Designing a nanobody against DNA-3-methyladenine glycosylase II

The target is DNA-3-methyladenine glycosylase II from Spirochaetales, an enzyme of a class that removes alkylated bases from DNA.

Target sequence: MHEQAIQQLRNADPMLDHVIGKVGTLNYAPEQDGFAFLVQVIIGQMLSAKAADTIYARLVDKVDSSVTPAAVAMLEEDVLRSLGIARRKAQTILALAQEVIQDPKVLDELAFLDDRQCLASLCRYKGIGPWTAKMYLIFVLDRPDVLPLEDGAFLQAFRHLYGDVDIETRASLWKPYRSLAARHLYRFLDLGYCT

Starting nanobody: QVQLQESGGGLVQAGGSLRLSCAASGSTKTISTTGWYRQAPGKEREFVAAINRRGGTNYADSVKGRFTISRDNAKNTVYLQMNSLKPEDTAVYYCAVWRPVPLRLSYWGQGTQVTVSS

Structure prediction before any mutation:
Amino acid sequence: MHEQAIQQLRNADPMLDHVIGKVGTLNYAPEQDGFAFLVQVIIGQMLSAKAADTIYARLVDKVDSSVTPAAVAMLEEDVLRSLGIARRKAQTILALAQEVIQDPKVLDELAFLDDRQCLASLCRYKGIGPWTAKMYLIFVLDRPDVLPLEDGAFLQAFRHLYGDVDIETRASLWKPYRSLAARHLYRFLDLGYCT
Amino acid sequence: QVQLQESGGGLVQAGGSLRLSCAASGSTKTISTTGWYRQAPGKEREFVAAINRRGGTNYADSVKGRFTISRDNAKNTVYLQMNSLKPEDTAVYYCAVWRPVPLRLSYWGQGTQVTVSS
Repeated sequence: MHEQAIQQLRNADPMLDHVIGKVGTLNYAPEQDGFAFLVQVIIGQMLSAKAADTIYARLVDKVDSSVTPAAVAMLEEDVLRSLGIARRKAQTILALAQEVIQDPKVLDELAFLDDRQCLASLCRYKGIGPWTAKMYLIFVLDRPDVLPLEDGAFLQAFRHLYGDVDIETRASLWKPYRSLAARHLYRFLDLGYCT
Repeated sequence: QVQLQESGGGLVQAGGSLRLSCAASGSTKTISTTGWYRQAPGKEREFVAAINRRGGTNYADSVKGRFTISRDNAKNTVYLQMNSLKPEDTAVYYCAVWRPVPLRLSYWGQGTQVTVSS
């Protein structure tokens, strides 16, 4: 129920109320393809959004629009690198594809774990760190109270809006909907309001 | 890579109607939300309406009851039906799409002018 959560955020934090007014209230559904989501996020590590989108689009074209573990596993590391994917990212993507092939429910089973256990499980994969794992929790698992401190875009929007205010102290006002608050800050940044 | 083409803008008398279209091409299967924003001269761009992948809609208070957003999935096109137009609705209207990935990439059209004369 996003409407109650949005209203709670607006009441708790006047600055967040302003942000929500500018970007509109978010009405979203969780990402349904966890594997494709992880591949896209891994590609995007330490890249601009446009560079990441360009590279991901090449992969989508290479596998004929179906980014599945099987399709990705059929690609050689050198093929992934030819698309612009750094060697370590290519190795991570191929290893993840093999893991999902061998255990098709490995990602789905994360839904039964709490946030701490999910983060720990995802971070066990070489090449997946806290940032990538938190993106999965927020956007795929739709976890309501994840604070993405590792995300440069979140930090940029936060500092634009709140200056040097302590992030964890301010974000405590957003509990138990810190993920929803972060989504509005992302939209605010992405629409150009942080210039 | 998504390309957006807005159409349907123009000059209309107050009280009249226009229907804007936003046709998307390219990598459209990953689009999560399509929205309309508008910018009047000398003002900041503001939210008008949005529709998500499952058909949920939301509107700015200033347009509720007058504007309707809809989608034709077969044509990859989102529409904004604007009724009971007022001079203050005069603006360049932009279509924007948002990908659901945390890279948070948005793509914008070039805009279409709507002018409402009194």

The site spans the target's K22 to Q32, mostly loop, along with helical residues including F37, Q40, V41, D53 and F139, and the stretch from Y186 to Y193. Numbering is sequential along each chain and follows no antibody scheme.

Nothing here is measured experimentally: all structures and binding effects are computational predictions. Each trial alters the incumbent, the best design so far, and its replacements are kept only if the variant takes over that role.

1. The binder's S106, in CDR3, hydrogen-bonds to the backbone of target D190. How does S106W look for binding? Unremarkable, with predicted binding unchanged. The tryptophan lies against target R187, D190 and L191 and hydrogen-bonds to D190, but binder F47 and N52 lose contacts elsewhere, which may cancel the gain.

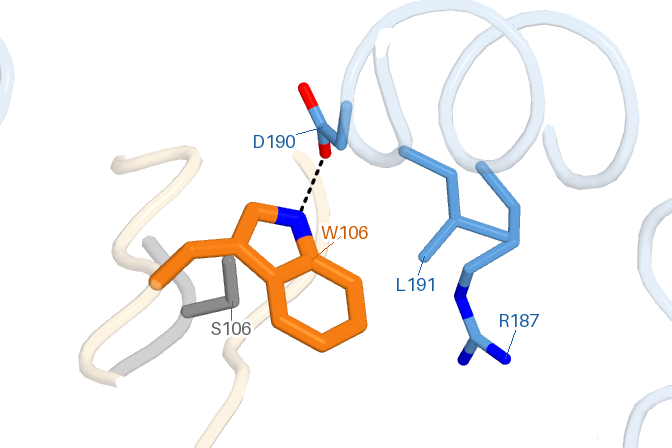
S106W near target R187, D190 and L191, with the old side chain gray, the new one orange and target residues blue. In every panel, a dashed line is a polar contact in that particular model; the description keeps to bonds found in a majority of the models.

2. In CDR2, the binder's N52 rests on target N27, hydrogen-bonding to its side chain and backbone. Does N52W hurt or help binding? It is predicted to hurt badly. No reliable bound arrangement emerges, probably because a bulky ring cannot reproduce asparagine's close polar fit.

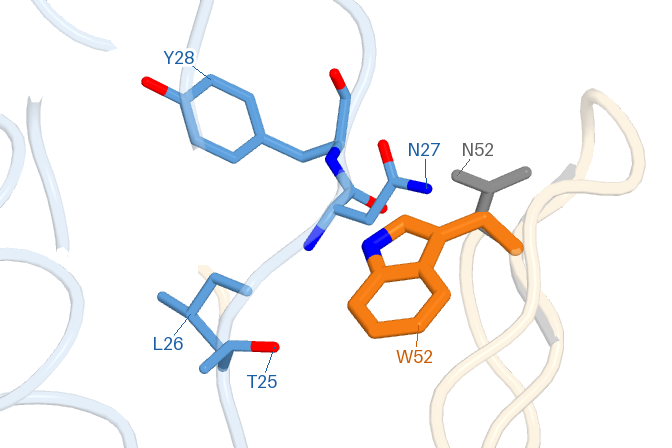
N52W, laid onto the earlier design's pose, beside target T25 to Y28.

3. The binder's P100, in CDR3, sits against target E31. Is P100K an upgrade or a downgrade? A predicted downgrade. The lysine forms a salt bridge with E31 while binder R53 loses its own, so the variant seems to give up proline's rigidity merely to swap charge partners.

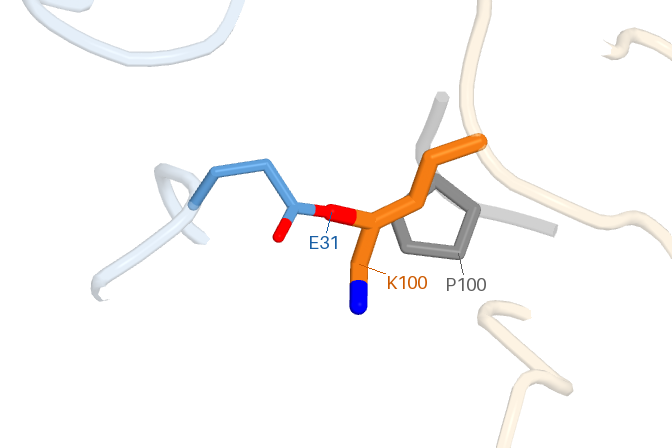
P100K beside target E31.

4. N52F replaces the binder's hydrogen-bonding partner for target N27, and L103F replaces a CDR3 leucine touching target A52. Is this a stronger binder than the incumbent, or a weaker one? A far weaker one by prediction, with no dependable model of the complex. The earlier tryptophan result casts suspicion on N52F, but neither replacement is tested alone.

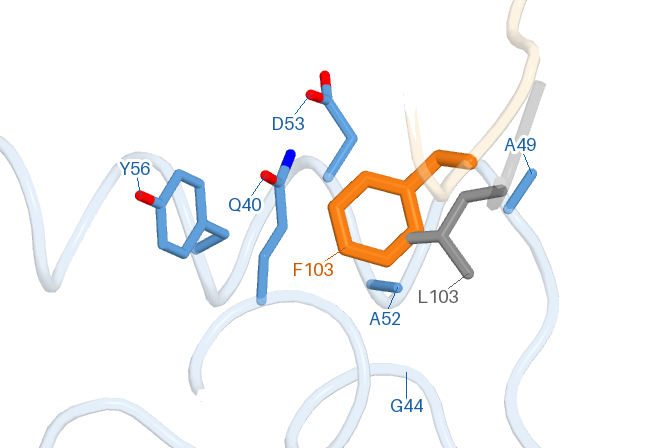
L103F among target Q40, G44, A49, A52, D53 and Y56.

5. The binder's R54, in CDR2, leans on target A29, and its Y107, in CDR3, hydrogen-bonds to target D53. How does R54L with Y107R look? Unremarkable, with computed binding about level. The leucine keeps the A29 contact, while the arginine hardly reaches D53, so their opposite charges yield no salt bridge.

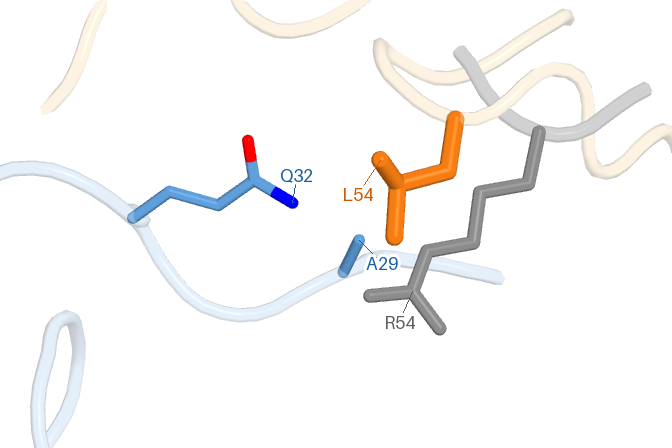
R54L beside target A29 and Q32.

6. The binder's G56, in CDR2, only grazes target N27. Does G56Q hurt or help? Neither, the prediction says. Glutamine merely brushes target N27 and Y28, suggesting room for a side chain but little for this one to grip.

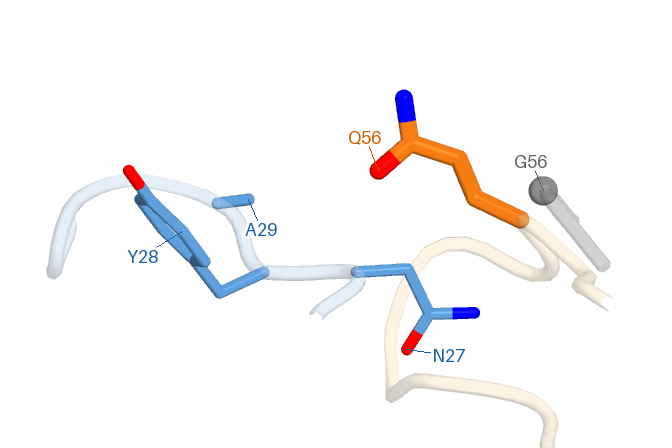
G56Q near target N27, Y28 and A29.

7. The binder's V101, in CDR3, contacts target Q40. Is V101A an upgrade or a downgrade? Neither; it is a sideways move in the model. Alanine meets target F139 instead, apparently trading one modest contact for another.

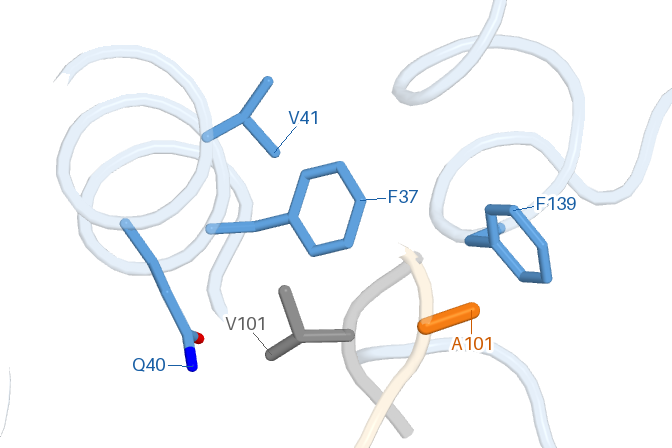
V101A among target F37, Q40, V41 and F139.

8. The binder's N58, in CDR2, hydrogen-bonds to the backbone of target T25. Does N58L make a stronger binder or a weaker one? A much weaker one is predicted, with no trustworthy placement on the target. Leucine is similar in size but its side chain cannot hydrogen-bond, so the polar amide probably matters.

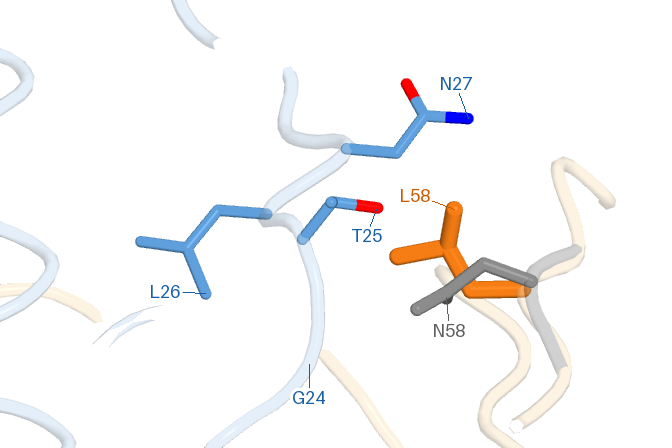
N58L, laid onto the earlier design's pose, beside target G24 to N27.

9. The binder's T33, in CDR1, lies just within reach of target R187. How does T33D look for binding? Promising: predicted binding improves, and this variant becomes the incumbent. Aspartate forms a salt bridge with R187, likely turning a marginal contact into a useful charge pair.

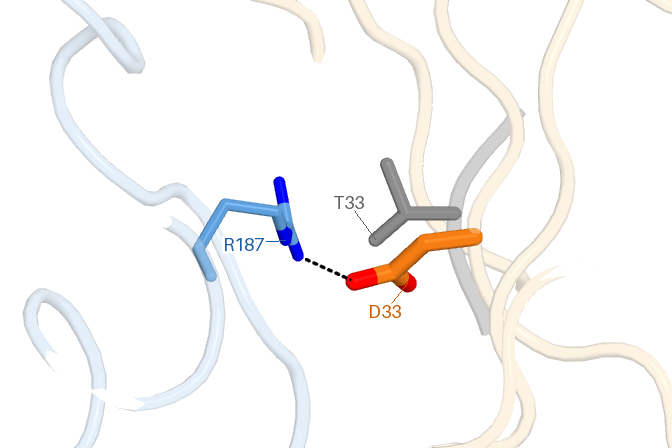
T33D beside target R187.

10. In this incumbent, binder N58 still bonds to the backbone of target T25 and also touches target N27. Does N58L hurt or help here? It hurts severely, again leaving no credible predicted complex. The added salt bridge apparently cannot make up for losing this polar anchor.

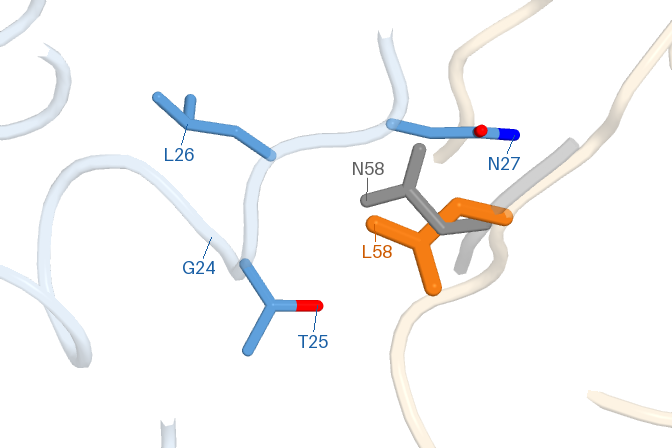
N58L beside target G24 to N27.

11. G56S replaces the binder glycine skimming target N27, and W98Y replaces a CDR3 tryptophan lying on target R187 and D190. Upgrade or downgrade? Neither; computed binding holds steady. Serine hydrogen-bonds to N27, while tyrosine keeps R187 but loses D190. The effects may offset, or both may be small.

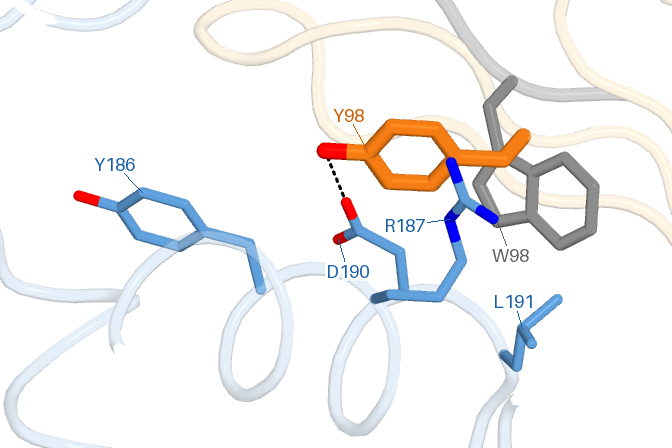
W98Y near target Y186, R187, D190 and L191.

12. Binder V101 now makes only glancing contact with target F37. Is the V101P variant a stronger binder or a weaker one? A stronger one by prediction, and it takes over as incumbent. Proline settles against target F139, and binder W98 gains contact with target L191. Alanine also reached F139 without benefit, so proline's stiffening of the loop may be what counts.

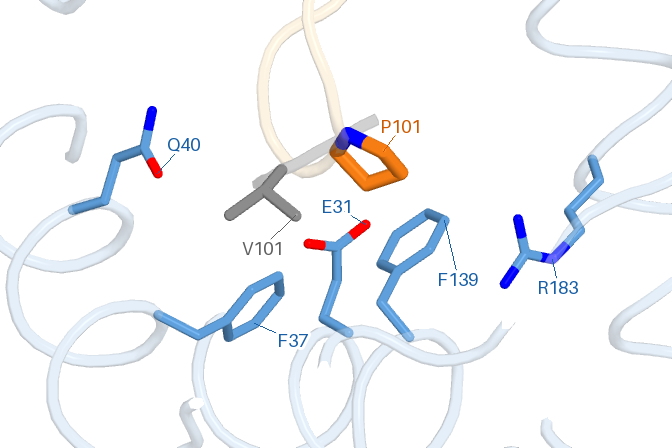
V101P among target E31, F37, Q40, F139 and R183.

13. The binder's R53, in CDR2, forms a salt bridge with target E31, and its P101 rests on target F139. How does R53Y with P101L look? Poor; predicted binding deteriorates. Tyrosine scarcely meets target A29 and P30, leucine spreads over target M135, F139 and Y186, and binder R99 leaves target D53 for E31. Disrupted charge pairing or a looser loop could be responsible.

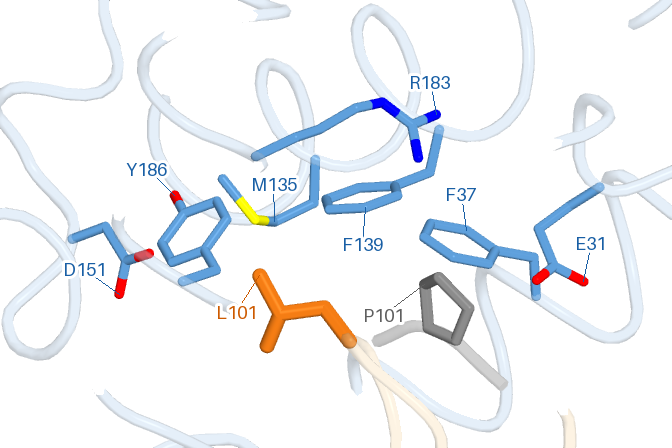
P101L among target residues including M135, F139 and Y186.

14. The binder's W98 covers target R187 and L191. Does W98L hurt or help? It is expected to hurt. Leucine retains only R187, and binder L105 slips off target D53. The smaller side chain probably covers this patch less well than an aromatic ring.

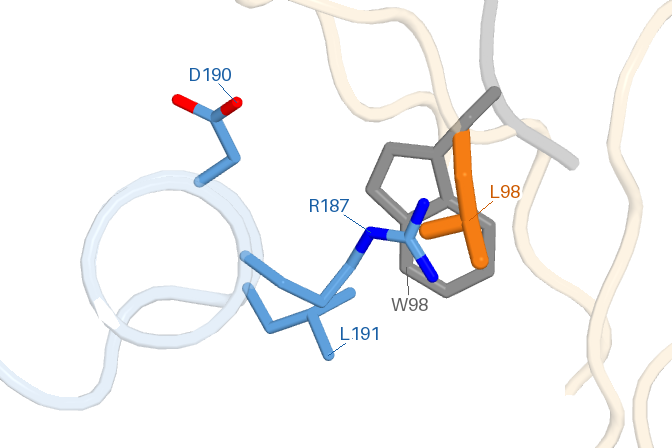
W98L beside target R187, D190 and L191.

15. In CDR3, binder P102 nestles against target F37, Q40 and V41, and binder L105 touches target A49 and D53. Is P102Y with L105F an upgrade or a downgrade? A downgrade in the model. Phenylalanine keeps leucine's contacts and adds a backbone hydrogen bond to target D190, but tyrosine holds only V41, and binder P101 leaves target F139. The loop's tip may fit less well, though neither replacement is isolated.

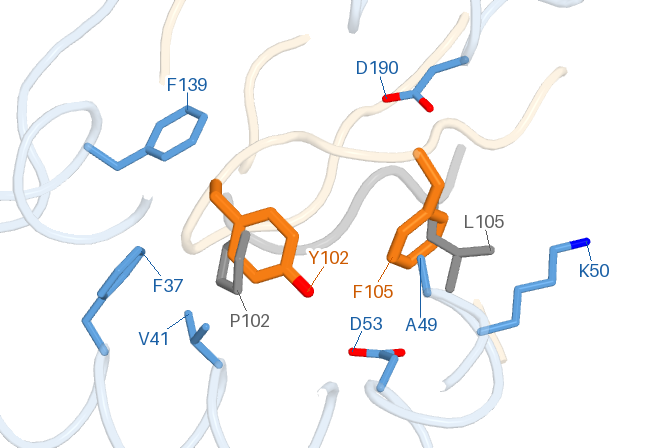
P102Y and L105F among target F37, V41, A49, D53, F139 and D190.

16. W98L replaces the binder's ring on target R187 and L191, while L105G removes its side chain on target A49 and D53. Stronger or weaker? Stronger, the prediction says, and both replacements enter the incumbent. Binder L98 now reaches target R187, D190 and L191, and binder G105 and S106 hydrogen-bond to D190. Since W98L alone was a setback, glycine makes the difference in this pairing, perhaps by letting the loop settle toward D190.

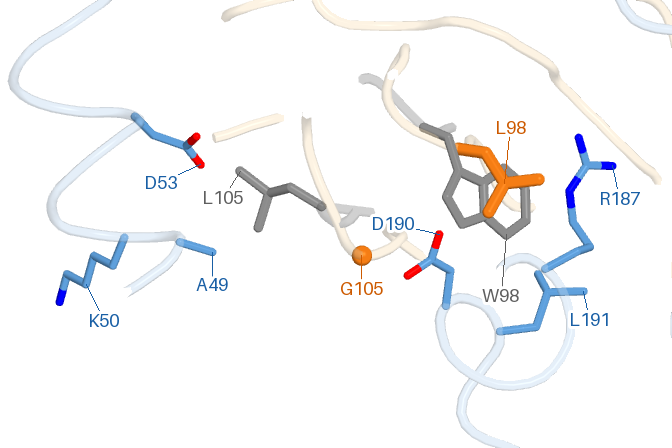
W98L and L105G near target A49, D53, R187, D190 and L191.

17. The binder's L98 lies across target R187, D190 and L191. How does L98F look for binding? Promising: computed binding improves, making this the incumbent. The partners are unchanged, so the contacts alone do not explain the gain, but a flat ring may cover them more fully, consistent with tryptophan's earlier advantage over leucine.

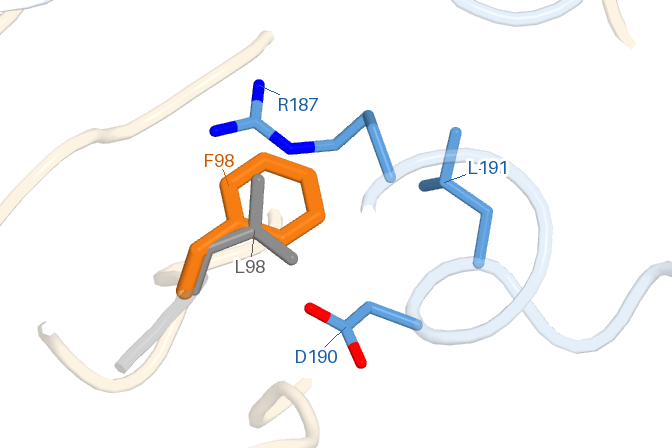
L98F beside target R187, D190 and L191.

The best design overall carries T33D, W98F, V101P and L105G. It is predicted to bind far better than the starting nanobody, and its interface is modelled with confidence.

Final nanobody: QVQLQESGGGLVQAGGSLRLSCAASGSTKTISDTGWYRQAPGKEREFVAAINRRGGTNYADSVKGRFTISRDNAKNTVYLQMNSLKPEDTAVYYCAVFRPPPLRGSYWGQGTQVTVSS

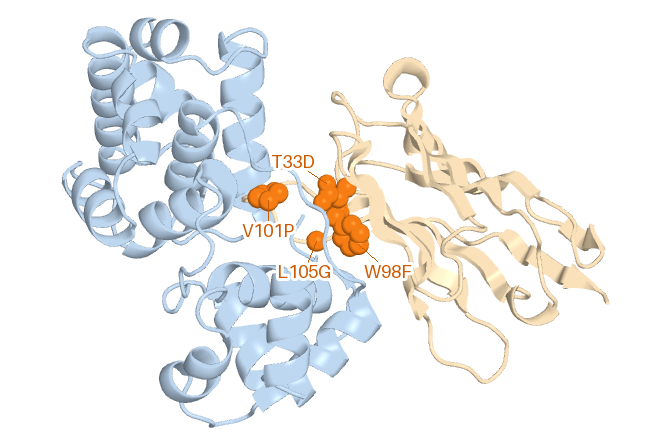
The final complex, with the target pale blue, the binder pale orange and side chains that differ from the start as orange spheres.

Along the target's T25 to N27 loop, the predictions favor small polar side chains, namely asparagines at binder positions 52 and 58. Around target R187, D190 and L191, they favor aspartate at binder position 33, an aromatic ring at 98 and, tested alongside L98, glycine at 105. Against target F37, Q40, V41 and F139, they favor compact prolines at binder positions 101 and 102, with more direct evidence for 101.

The modelled interface also relies on salt bridges from binder E44, R99 and R104 to target K22, D53 and D190, respectively, and on binder framework residues Y37, R45, F47 and W108, though none of these is varied. The predictions argue against bulky rings at binder position 52, leucine at 58, and a lysine at 100 that competes for an already paired charge. Enlarging the CDR3 tip also looks unpromising, although those replacements are only tested in pairs.